# Fitting a nanobody to an acyl carrier protein phosphodiesterase

How can a binder cover a surface where acidic, basic and hydrophobic side chains lie close together? Burying nonpolar groups is generally favorable, but polar groups that lose their water need new partners. This site on an acyl carrier protein phosphodiesterase from Alteromonadaceae poses that problem. Every structure and outcome here is predicted, and none rests on measurement.

Target: MNYLAHIHLAHITDTSMLGNFFGDFVKGSDLSHLNDEHQLGIQLHRRIDSYTDSHAQVKALRALFPKSIRRMSGIVIDIYFDHLLCANWAQFTDRELDKLLGHFYAEVEQYPHSISERFQQVREGLLTHRWLSDYQYAESCERSFLQIERRLGHRVLFANEAIEFIQHNEQELQSSFLAFYPELIEFSHAKVEELVHKQSRI

Starting nanobody: EVQLVESGGGLVQAGGSLRLSCAASGFDVDEYAMGWYRQAPGKQRVVVASIFVDIPLNYPDSVKGRFTISRDNAKNTVYLQMNSLKPEDTAVYYCAKLSDLTESVTHWGQGTQVTVSS

Backbone model:
Amino acid sequence: MNYLAHIHLAHITDTSMLGNFFGDFVKGSDLSHLNDEHQLGIQLHRRIDSYTDSHAQVKALRALFPKSIRRMSGIVIDIYFDHLLCANWAQFTDRELDKLLGHFYAEVEQYPHSISERFQQVREGLLTHRWLSDYQYAESCERSFLQIERRLGHRVLFANEAIEFIQHNEQELQSSFLAFYPELIEFSHAKVEELVHKQSRI
Amino acid sequence: EVQLVESGGGLVQAGGSLRLSCAASGFDVDEYAMGWYRQAPGKQRVVVASIFVDIPLNYPDSVKGRFTISRDNAKNTVYLQMNSLKPEDTAVYYCAKLSDLTESVTHWGQGTQVTVSS
């Protein structure tokens, strides 16, 4: 899943939004330099990503992608699902999107430590432009795809084909998301209970 | 069913070389980020190399210039070439399938022992 979904799932499971966000930046299994709340968030983030990749709805969507960009299908789906989450926001939470994001931005701004160079770059852009709510508009996904192309040194060009795929498969993407995301919510609640239990054991 | 099977571990003298192989089944290695991790006795499992497509994503300073990750898509196999081996490289080495460009490990191999004697 992408940034907004992890923030939303953190909120509805009462886990750290900042900790879940760190899952995109913190490397390896050694989390001992982070507090327990952030460690839990990263662990949940990683389990959500593993569950998502293994889910029948997601695997079926990946198989629809042209072979030329199929290697990027997981990333494209994850980003577009943030758009679909925004478009269906009221179905999945009672909290207003802008209020939730305001709390998240405050946590990011107040965090005093560097996690990585990439974290600092994303943090700077995120706090300056506050672009997470832009996922309400499908067009915002193109910016994310172009940023990933740049991160890969333009060695993998996929953005134009991904946009064409999305345009031709909107209904399948939407129906797959609406079937998948409630199951991801259930998984996330169950996984938090398991992770909290393990963390409280000696 | 996703399976990752490591091979090529063993005993080697310091300064020697080994090539680890990870045979993958149940998915195509070119569709995911792949990694090599190691766990020394009494320590946590840490990344030593990762790759997406043909782009190496991560080498920690302790192995940079000595270890090389690569893939052979026709064999659905990922490799770790380890050169100039040191006793501190002694560990169980694990192949990992990653969810995307992050460190979100979705599947682990069983591991292969590498022992570097002084």

Numbering is sequential along each chain, rather than following an antibody scheme. All mutations are in the binder, and each mutant is built on and compared with the incumbent, the best design so far.

## p.Asp100Glu and p.Glu103Asp

In CDR3, Asp100 touches target Ile75 near the like-charged Asp78, and Glu103 touches target Lys27. What does exchanging the acids do?

Computed binding barely moves, so the starting design remains the incumbent. Asp103 forms a salt bridge with target Lys27, perhaps offset by Glu100 lying near both target Asp53 and Asp78.

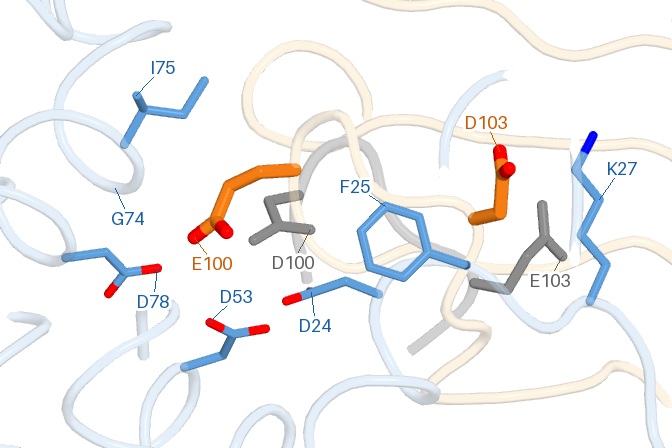
Mutations p.Asp100Glu and p.Glu103Asp, with old side chains gray, new ones orange, and target residues including Lys27 and Asp78 blue. These views use one predicted model apiece and draw its polar contacts as dashes; the text goes by what most predictions agree on, which may be fewer bonds.

## p.Val53Asp and p.Ser104Tyr

Val53 in CDR2 rests against target Arg71, while Ser104 in CDR3 touches target Arg46 and hydrogen-bonds to Asp49. How do aspartate and tyrosine fare?

The mutant comes out far behind in the prediction. No reliable binding arrangement emerges to explain why, though tyrosine may be too large for the serine's place.

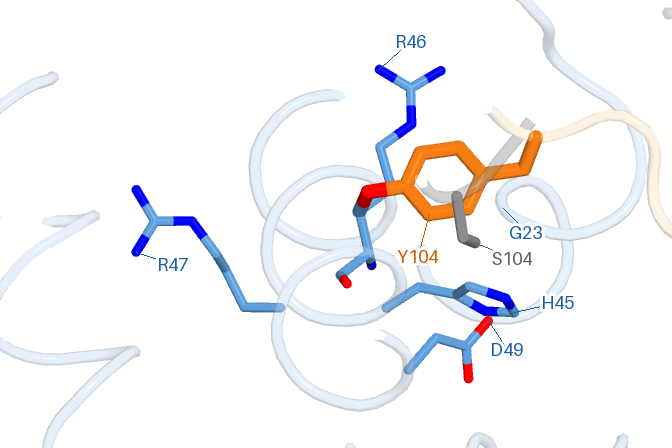
Mutation p.Ser104Tyr beside target Arg46 and Asp49.

## p.Glu103Tyr and p.Thr106Met

CDR3's Glu103 and Thr106 contact target Lys27 and Ser50, respectively. What happens with larger, less polar replacements?

Computed binding goes down sharply. The nanobody cannot be placed with confidence, leaving the cause unresolved.

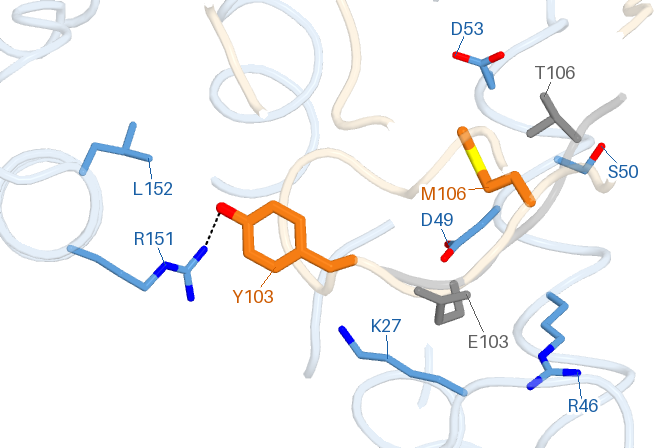
Mutations p.Glu103Tyr and p.Thr106Met with target Lys27 and Ser50.

## p.Ile55Val and p.Thr102Gly

Ile55 in CDR2 lies against target Leu152 and Arg155, and Thr102 in CDR3 against target Asp24. What follows from trimming both?

This mutant comes out ahead in the prediction and becomes the incumbent. Val55 keeps both partners, while Gly102 grazes target Lys27. New hydrogen bonds join binder Gln44 and Arg45 to target Ser29, and binder Asp54 to target Arg155, suggesting that the nanobody settles differently.

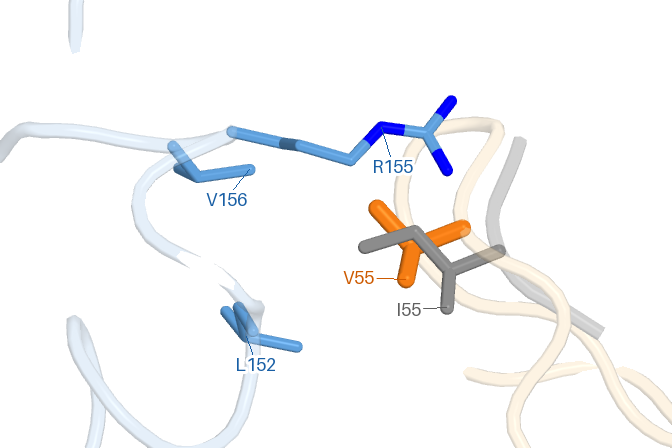
Mutation p.Ile55Val beside target Leu152 and Arg155.

## p.Tyr32Phe and p.Val53Ala

Tyr32 in CDR1 now touches target Asp53 and Arg62, and Val53 touches target Arg71 and Val156. Does removing a hydroxyl and shortening the valine matter?

Computed binding goes up, and both mutations are kept. Phe32 retains its partners, and Ala53 retains target Arg71, which binder Asp30 now also touches. Binder Glu31 loses a backbone hydrogen bond, so the contacts offer no clear explanation.

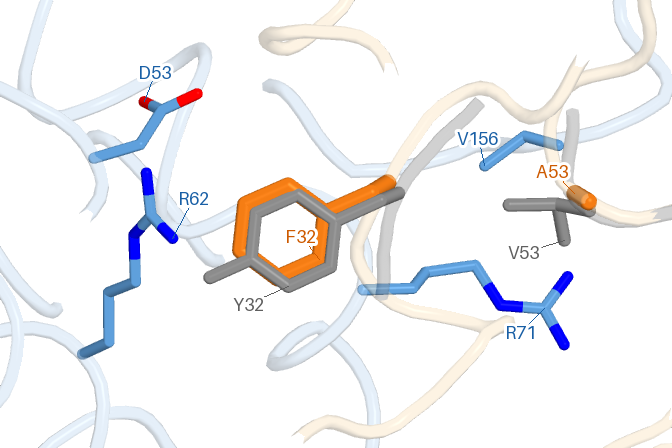
Mutations p.Tyr32Phe and p.Val53Ala with target Asp53, Arg62 and Arg71.

## p.Gly102Ser and p.Val105Pro

In CDR3, Gly102 now only brushes target Asp24, and Val105 has no lasting partner. What do serine and proline change?

The pair comes out ahead in the prediction and carries forward. Ser102 makes a hydrogen bond to target Asp49 and a backbone one to Lys27, while Pro105 meets target Arg46. Binder Asp54 gains a salt bridge to target Arg71. Added bonds and a stiffer loop may both contribute.

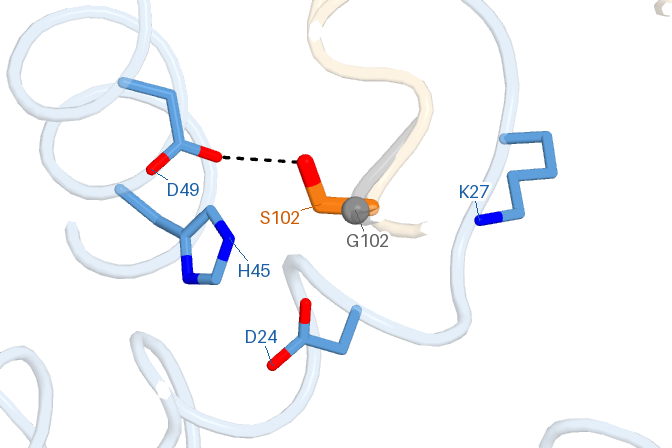
Mutation p.Gly102Ser near target Lys27 and Asp49.

## p.Glu31Met and p.Thr106Gln

Glu31 in CDR1 touches target Arg70 and holds Arg62 through a salt bridge and a backbone hydrogen bond. Thr106 touches target Ser50. How do methionine and glutamine compare?

Computed binding goes up, giving a new incumbent. Met31 trades the salt bridge for packing against target Arg62, Gln106 adds a hydrogen bond to target Asp53, and binder Ala53 gains a backbone bond to target Arg71. Together these plausibly outweigh the lost charge pair.

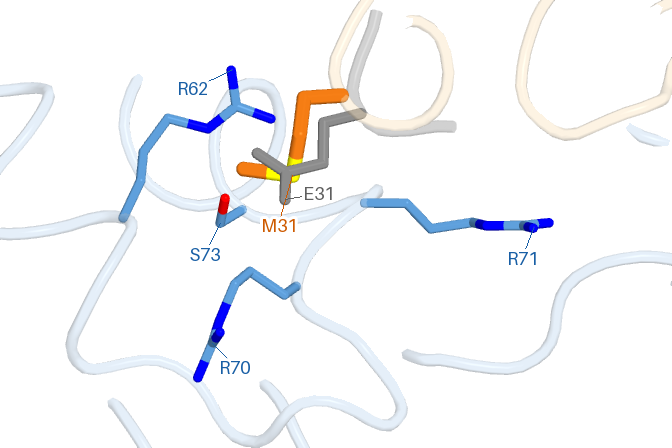
Mutation p.Glu31Met beside target Arg62 and Arg70.

## p.Asp54Leu and p.Pro105Leu

Asp54 in CDR2 pairs with target Arg71 and has a backbone bond to Arg155, while Pro105 touches target Arg46. What does leucine do at both positions?

The mutant comes out behind in the prediction. Leu54 keeps the backbone bond but cannot form the salt bridge, and Leu105 finds no stable contact. Either loss could be responsible.

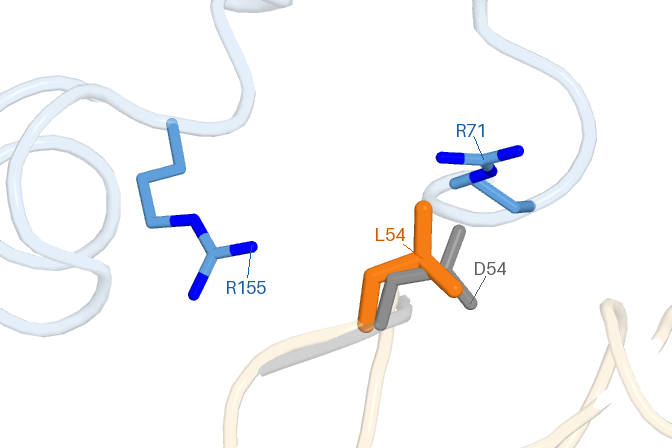
Mutation p.Asp54Leu with target Arg71 and Arg155.

## p.Ser99Thr and p.Leu101Trp

In CDR3, Ser99 skims target Asp49 and Asp53, while Leu101 sits against target Ile75, Ile148 and Arg151. What does extra bulk bring?

Computed binding goes down steeply. Thr99 touches target Asp49, but Trp101 loses target Ile148, and binder Asp54, Ser102 and Ser104 lose hydrogen bonds. The large ring may displace the loop.

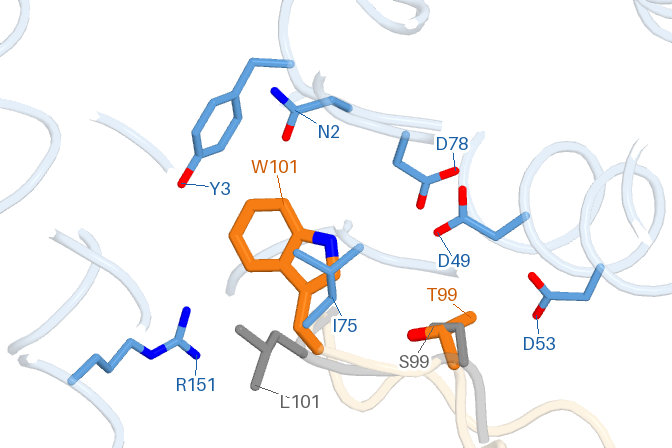
Mutations p.Ser99Thr and p.Leu101Trp with target Asp49, Ile75 and Arg151.

## p.Val55Ile and p.Asp100Gly

Val55 contacts target Leu152 and Arg155, and Asp100 touches target Ile75 near Asp78. What if isoleucine returns and the acid goes?

The prediction is about level, and the incumbent stays. Ile55 keeps the same partners, while Gly100 makes no persistent contact. Relief from repulsion may balance lost packing and backbone bonds.

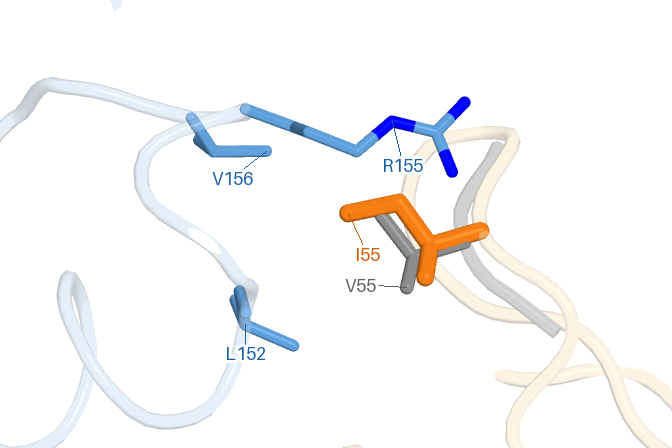
Mutation p.Val55Ile near target Leu152 and Arg155.

## p.Phe52Trp and p.Leu57His

In CDR2, Phe52 lies against target Met72, Ile75 and Leu152, the last of which Leu57 just reaches. How do tryptophan and histidine perform?

They come out far behind in the prediction. Trp52 adds target Ile148 and His57 has no steady partner, while binder Asp30 and Ala53 lose their bonds to target Arg71. The larger ring may gain contact at its neighbors' expense.

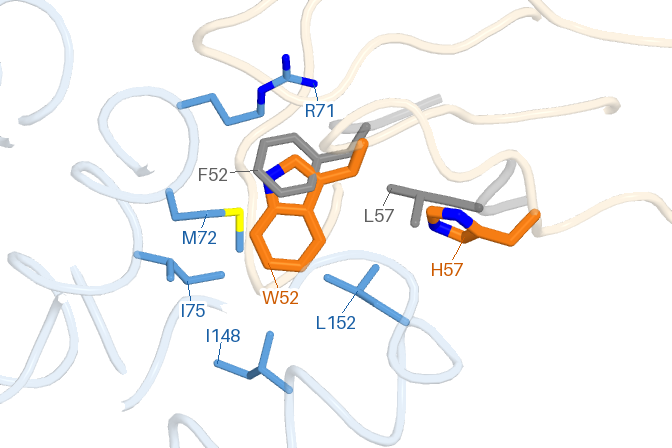
Mutations p.Phe52Trp and p.Leu57His with target Met72, Ile75 and Leu152.

## p.Phe52Leu and p.Ser104Thr

Phe52 covers that same hydrophobic patch, and Ser104 hydrogen-bonds to target Asp49. What comes of similar chemistry in different shapes?

Computed binding goes down. Leu52 scarcely reaches the patch, and Thr104 bonds to the backbone of target Gly23 instead of Asp49. Shape therefore seems to matter at one or both positions.

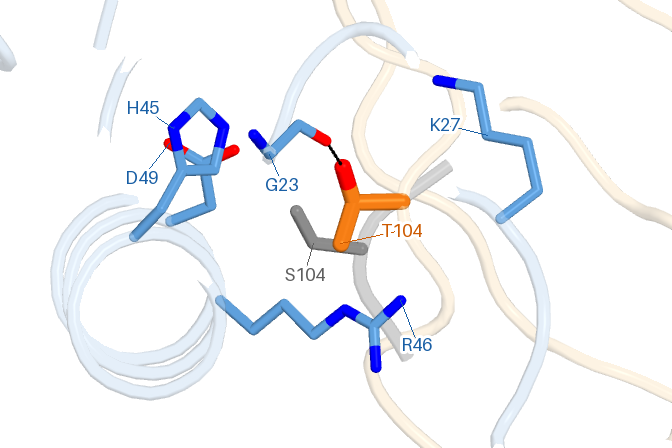
Mutation p.Ser104Thr beside target Gly23 and Asp49.

## p.Phe32Tyr and p.Leu101Arg

Phe32 touches target Asp53, and Leu101 contacts target Ile75, Ile148 and Arg151. What results from restoring the hydroxyl and introducing a positive charge?

In the prediction, this mutant comes out far behind. Tyr32 keeps its contact, but Arg101 leaves the leucine's partners to hydrogen-bond with target Asn2. Lost hydrophobic packing is a likely cause.

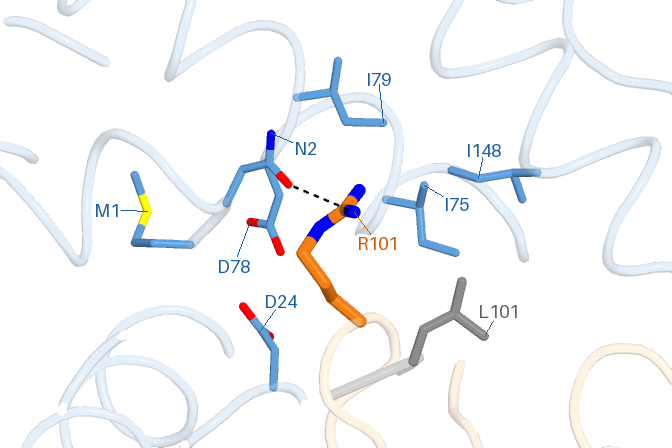
Mutation p.Leu101Arg with target Asn2, Ile75 and Ile148.

## p.Val55Glu and p.Leu101Trp

Val55 rests on target Leu152 and Arg155, and Leu101 on target Ile75, Ile148 and Arg151. How does an acid beside Arg155 combine with tryptophan?

Computed binding goes down by a wide margin, although Glu55 forms a salt bridge with target Arg155. Trp101 again loses target Ile148, which casts suspicion on the ring without isolating its effect.

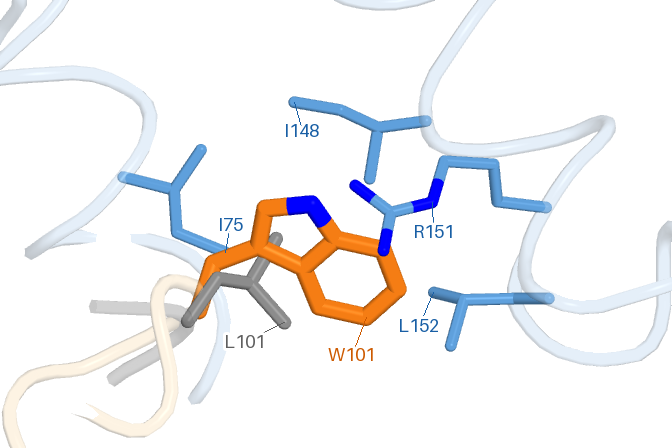
Mutation p.Leu101Trp near target Ile75, Ile148 and Arg151.

## p.Leu57Arg and p.Ser104Arg

Leu57 grazes target Leu152, while Ser104 touches target Arg46 and bonds to Asp49. What does arginine do at each?

The mutant comes out far behind in the prediction. Arg104 forms a salt bridge with target Asp49, but Arg57 approaches the like-charged target Arg151, and binder Asp30 and Ala53 lose their bonds to target Arg71. Repulsion and crowding may both contribute.

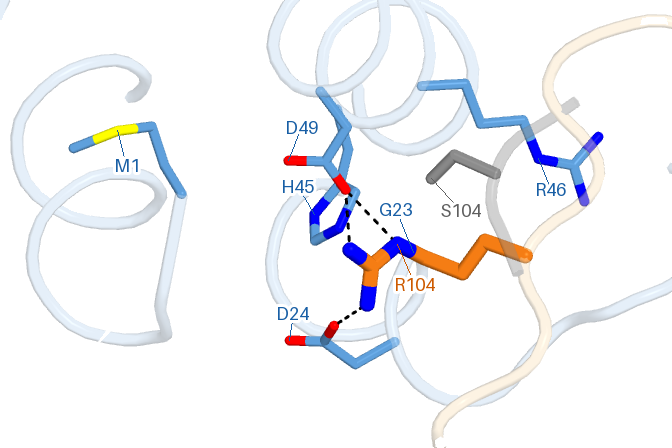
Mutation p.Ser104Arg with target Gly23, His45 and Asp49.

## What this target wants from a binder

The best design overall is the incumbent formed by p.Glu31Met and p.Thr106Gln, which also carries p.Tyr32Phe, p.Val53Ala, p.Ile55Val, p.Thr102Ser and p.Val105Pro. It comes out far ahead of the start in the prediction, with a confidently modelled interface.

Final nanobody: EVQLVESGGGLVQAGGSLRLSCAASGFDVDMFAMGWYRQAPGKQRVVVASIFADVPLNYPDSVKGRFTISRDNAKNTVYLQMNSLKPEDTAVYYCAKLSDLSESPQHWGQGTQVTVSS

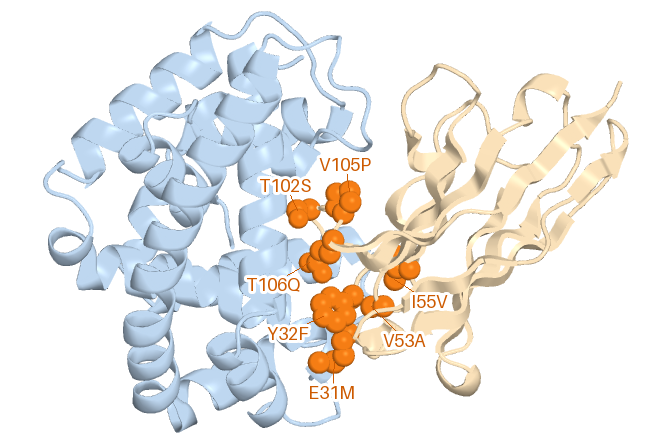
The final complex, with the target pale blue, the binder pale orange, and side chains that differ from the start as orange spheres.

Because the mutations come in pairs, preferences at single positions are inferences. The predictions favor closely fitted hydrophobic side chains, Phe52, Val55 and Leu101, over the target patch formed by Met72, Ile75, Ile148 and Leu152. Beside these, they favor small hydrogen-bond donors, Ser102 and Ser104, at target Asp49, with Pro105 against target Arg46 and Gln106 reaching target Asp53.

Among the target's basic residues, Arg71 pairs with binder Asp30 and Asp54, and Lys27 with binder Glu103, whereas Arg62 accepts nonpolar packing from binder Met31. The predictions argue against tryptophan or arginine at binder position 101, anything larger than serine at 104, and resizing Phe52. A new salt bridge is no guarantee of better computed binding when existing contacts are lost along the way.